Sequence variation in a minibinder against the NUDIX hydrolase YjhB

The target is the ADP-ribose pyrophosphatase YjhB, a NUDIX family protein from Sporolactobacillus.

Target sequence: MGYVQDLRRKLGHDPVMLVGAVAIIHDGNGAVLLQKRKFPIGSWGLPGGLMELGESAEQTAIREVREETGLTVSGLQLFQVYSGTKTPSVADNGDQYYPVTIAYVTDTFEGKWKIDPEESETFEFRKQHELPKLILKNQRKIIDDYFNCQNKK

Starting minibinder sequence: PSRAIERLAELFDIDEEDAREYLREIGEKLSSADNPRKVFIRQMMRALGVSREEAEELWAEYLEYLQ

Modelled complex:
């Protein structure tokens, strides 16, 4: 039983603060790997998920990418930490949480695709001008920040 | 345009045609849901980062859009 599930068993659906990690995986040609999510329907975001007890945020990003895509990432560099949202996020089952999100960047990924159909419809590398229109609002900022940083270089 | 379309277009920073497509996609999911209102509210809160109160307003506007 995972940490988040155990915490929810004790607290129900009340808001909590949770720490998560996401990976900005880029192909070296200006494209970033985006997830088309099963929840919320029609929305895109970055691969990642919530920390378990005993994990570093880097380990969380690696584990979640592996679980969602089958890929193994390495060489993660800390990009930025995002926190302080005014409203809670909500999971498909109604659980509410205020995320602290740690974003990592890497261009190093290997392995064969094995997409988890329970969580993802598809994954696609997208350049800045090809970004899908319906990106999770709080992750849109992360993606925009990444491309803005690259454009300065 | 309906208030639902206008609000979603503004909140997602998309045009009205894309907002209509999004509502069509949501409607398909809602048609099979035991509690469409609850599903809709969770979709809006997660996707847009809006408050529950704002999501409830969007639900009311969505119902008007369906009429």

All structures and binding outcomes described here come from prediction, and none has been measured.

The first variant carries the binder mutations R42->I/A47->I, and predicted affinity decreases sharply. In the parent sequence, both positions lie in helix 3. R42 rests against target F39, V90, N93 and G94 and hydrogen-bonds to the D92 backbone, while A47 meets target P40 and makes a backbone hydrogen bond with K137. The variant cannot be placed reliably on the target. Isoleucine lacks the reach of arginine and is bulkier than alanine, so either mutation could be responsible.

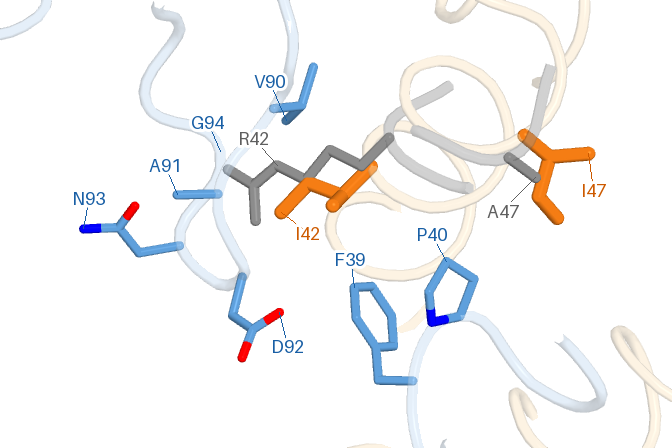
R42->I/A47->I near target F39, P40, V90 and D92, with old side chains in gray, new ones in orange and target residues in blue. The close-ups each come from a single predicted structure, whose polar contacts are dashed; the description keeps to bonds found in a majority of the models.

With K29->E, in helix 2, predicted affinity falls steeply. The lysine lies against target I41, whereas the glutamate variant has no dependable binding mode. That nonpolar contact hardly explains so large an effect, and the charge reversal may matter more.

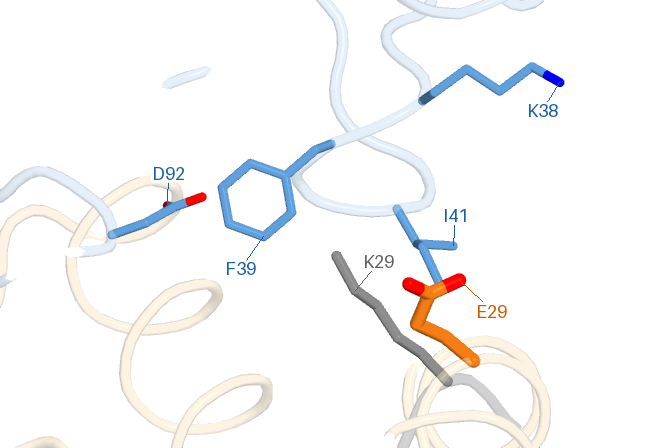
K29->E with target K38, F39, I41 and D92.

F12->Y, in helix 1, decreases predicted affinity. Tyrosine keeps the phenylalanine's contact with target L134, adds I135 and hydrogen-bonds to S43. However, binder R46 loses touch with target V90 and L136, suggesting that accommodating the hydroxyl disturbs more valuable packing elsewhere.

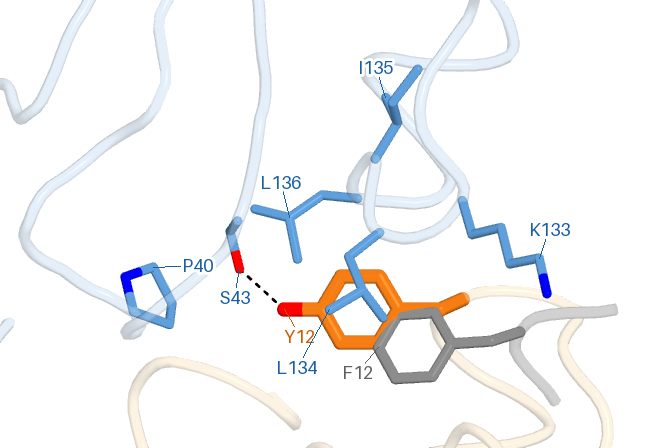
F12->Y with target S43, L134, I135 and L136.

Predicted affinity also decreases for L8->V/A9->M/I26->V. Positions 8 and 9 in helix 1 have no stable target contact before or after, and position 26 in helix 2 only grazes target I41. Yet the binder shifts, perhaps through altered internal packing. Its L11 gains contact with target L136 and K137, and its F12 with S43, while its I14 leaves K133 and its R42 loses F39 and the D92 hydrogen bond. The individual effects cannot be separated.

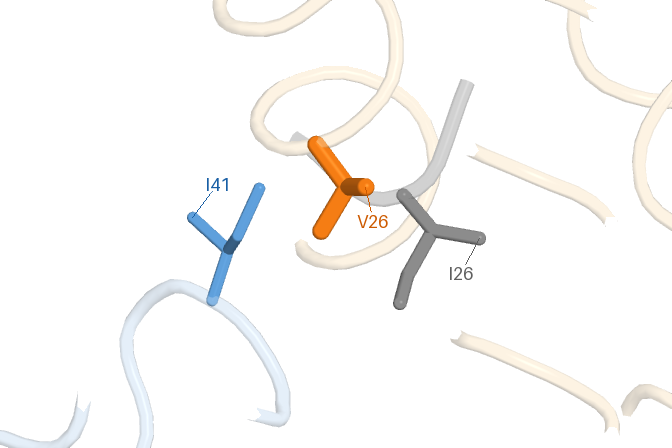
I26->V beside target I41.

R46->L produces a large decrease in predicted affinity. This helix 3 arginine packs against target F39, P40, V90 and L136, close to the like charge of R37. Leucine might seem suited to those nonpolar neighbours, but no convincing complex forms. The site appears to need the length or the charged end of arginine.

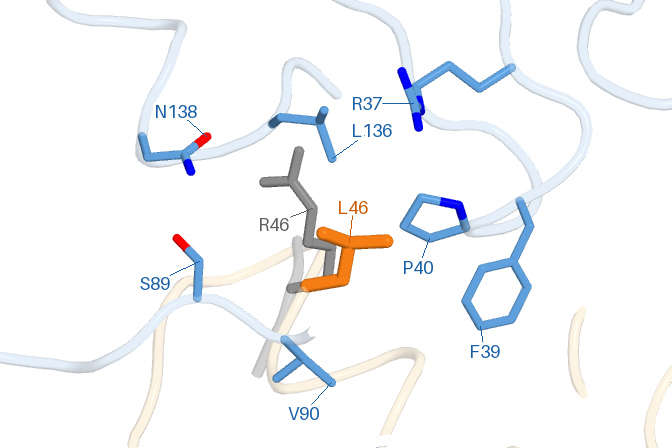
R46->L among target R37, F39, P40, V90 and L136.

For Q43->Y, predicted affinity drops markedly. Glutamine, in helix 3, lies on target F39 and P40 and hydrogen-bonds to the I41 backbone. With tyrosine the binding mode becomes uncertain, possibly because the large ring cannot fit against this loop while preserving that bond.

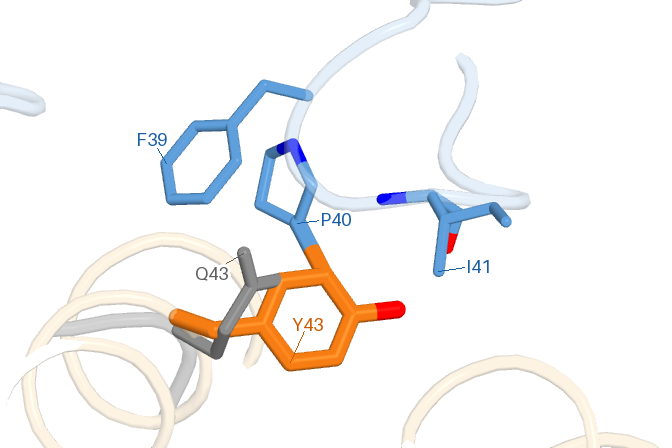
Q43->Y beside target F39, P40 and I41.

R46->I likewise lowers predicted affinity greatly. As with leucine, no reliable complex remains, which supports the inference that a shorter hydrocarbon cannot replace arginine across target F39, P40, V90 and L136.

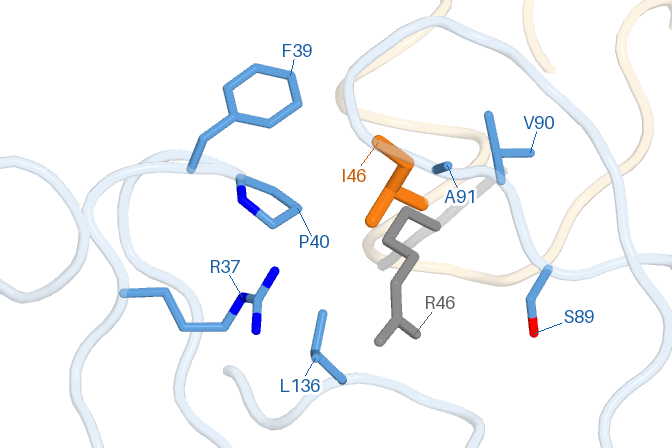
R46->I with target R37, F39, P40, V90 and L136.

The combination K29->E/Q43->F/A47->P brings a steep decrease in predicted affinity. The original residues cover target F39, P40 and I41, and the variant finds no secure position. K29->E is already damaging alone, phenylalanine cannot make glutamine's side-chain hydrogen bond, and proline tends to disrupt helices, but their shares are unknown.

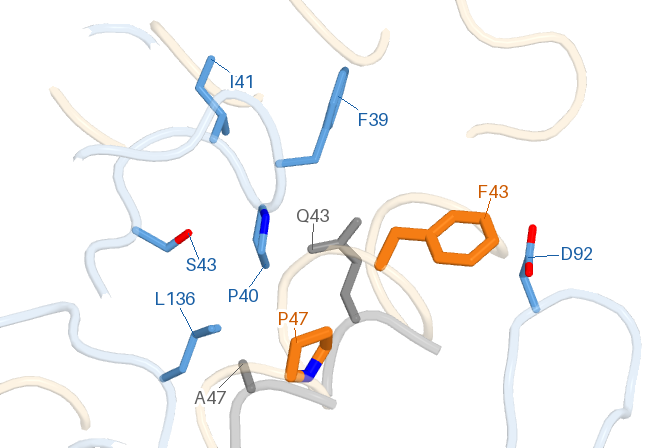
Q43->F/A47->P near target F39, P40, I41 and L136.

Under R46->K, predicted affinity decreases. Lysine retains target F39, P40 and V90, remains near R37 and gains hydrogen bonds to S89 and Y97, but it loses L136. A long, positively charged side chain thus seems sufficient to preserve the complex, while the broader end of arginine may fill the site better.

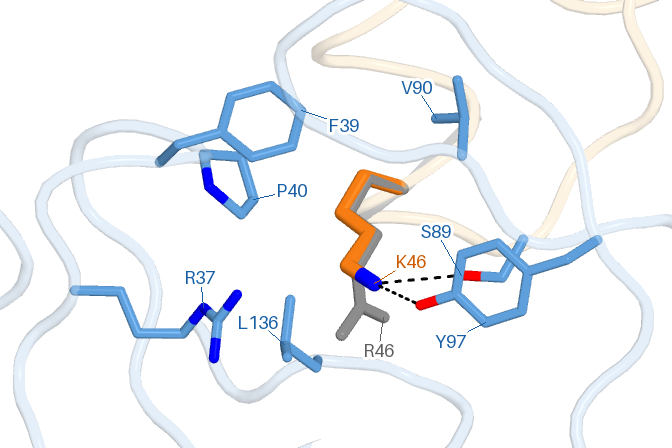
R46->K with target R37, F39, P40, S89, V90, Y97 and L136.

Y22->A, in helix 2, reduces predicted affinity substantially. The tyrosine ring packs against target L134, and without it the binder has no well-defined placement. Alanine is probably too small to cover this hydrophobic residue.

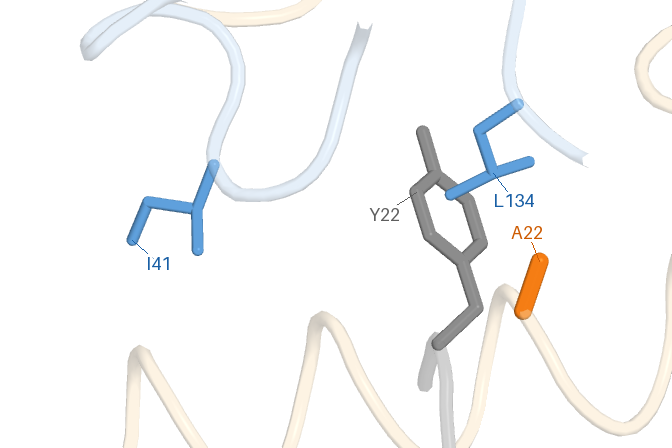
Y22->A with target I41 and L134.

With Q43->T/G49->Q, predicted affinity increases, and this variant becomes the parent sequence. Threonine touches target P40 and I41 but gives up F39 and the I41 backbone hydrogen bond, a group that binder Y22 now engages. In the loop after helix 3, Q49 keeps the glycine's backbone bond to target T87 and adds hydrogen bonds to the T87 and P88 backbones and to T87 and S89 themselves. This network plausibly supplies the gain, although neither mutation is tested alone.

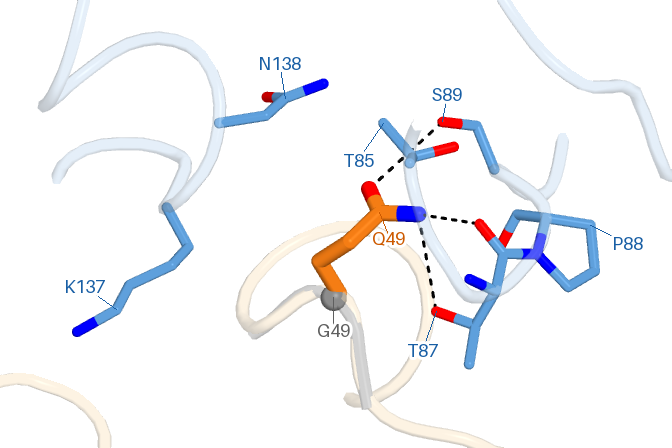
G49->Q with target T87, P88 and S89.

Predicted affinity decreases with V50->A. This loop valine only brushes target T87, and alanine makes no lasting contact. The neighbouring binder Q49 also loses its bonds to target S89 and the T87 and P88 backbones, so the bulk of valine may help hold the loop in position.

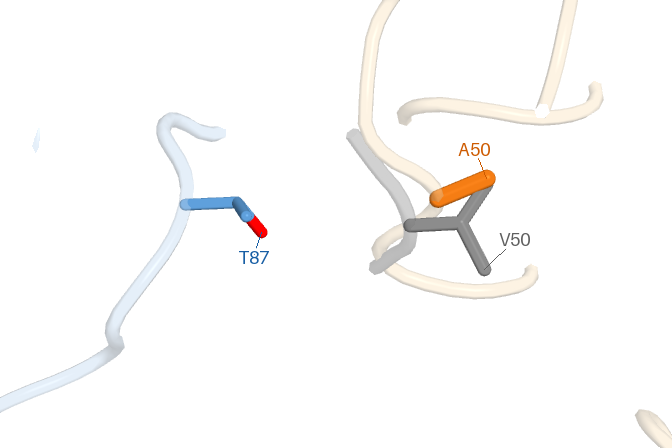
V50->A beside target T87.

T43->H increases predicted affinity and is carried into the parent sequence. Histidine keeps target P40 and I41 and restores both the F39 contact and the I41 backbone hydrogen bond. Binder Y22 relinquishes its own bond there, binder K29 loosens from I41, and binder I14 gains target L134. Smaller than tyrosine, the histidine ring appears able to pack and hydrogen-bond at once.

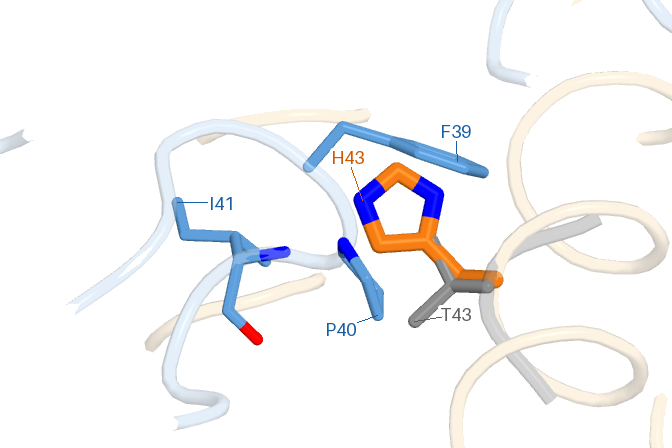
T43->H with target F39, P40 and I41.

For M45->S/R46->Q/L48->I, the decrease in predicted affinity is large. In the parent, M45 lies on target V90, R46 occupies its site beside F39 and L136, and L48 grazes K137. The variant yields no trustworthy complex. Losing arginine is a likely cause given the earlier variants, but the other helix 3 mutations may contribute.

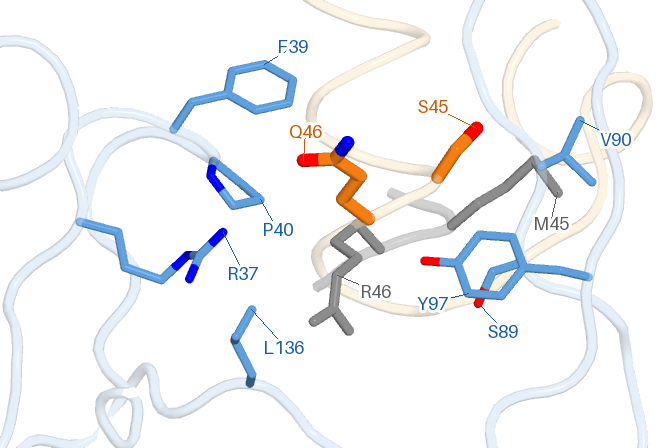
R46->Q/M45->S near target R37, F39, P40, V90 and L136.

I26->V/K29->Q/R46->Q also decreases predicted affinity sharply. Binder I26 packs on target I41 in the parent, with K29 in marginal contact, and the variant again lacks a settled binding mode. R46->Q is shared with the preceding variant, which points to that mutation without isolating it.

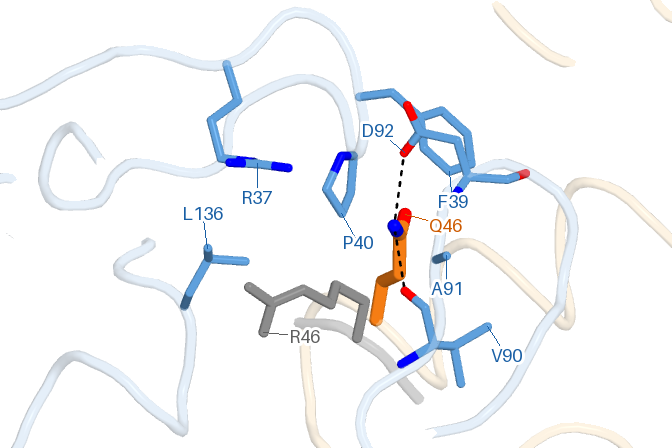
R46->Q with target R37, F39, P40, V90 and L136.

With E6->R/E25->L/V50->I, predicted affinity increases, and the mutations are retained. Position 6 in helix 1 makes no stable target contact either way, and I50, like valine, just reaches target T87. In helix 2, E25 only skims target I41 and G42, whereas L25 packs against I41. This hydrophobic pairing is a reasonable explanation, though the gain belongs to the combination.

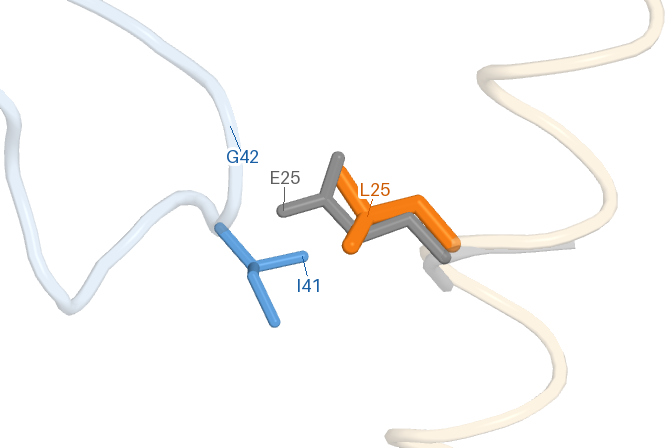
E25->L beside target I41 and G42.

This variant is the best overall. It differs from the start by E6->R/E25->L/Q43->H/G49->Q/V50->I, and has a confidently modelled interface and much higher predicted affinity.

Final minibinder sequence: PSRAIRRLAELFDIDEEDAREYLRLIGEKLSSADNPRKVFIRHMMRALQISREEAEELWAEYLEYLQ

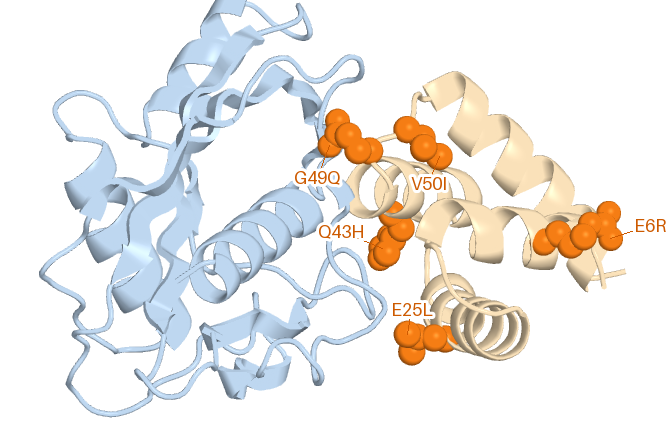
The final complex, with the target in pale blue, the binder in pale orange and side chains that differ from the start as orange spheres.

The predictions favor a binder whose helix 3 covers the target's F39, P40 and I41 loop and the adjacent V90. Arginine is preferred at binder position 46, despite the nearby target R37, and histidine at 43, where it combines packing with a backbone hydrogen bond. R42 and the small A47 persist, although they are only changed alongside other positions. Around this centre, the modelled interface places binder F12, I14 and Y22 on target L134, pairs binder D18 with target K133, and sets binder L25 and K29 against target I41. At its edge, the predictions favor glutamine at binder position 49 to hydrogen-bond with target T87, P88 and S89, supported by valine or isoleucine at 50. They disfavor replacing binder R46, especially with an uncharged residue, as well as tyrosine at 12 or 43, glutamate at 29 and alanine at 22 or 50.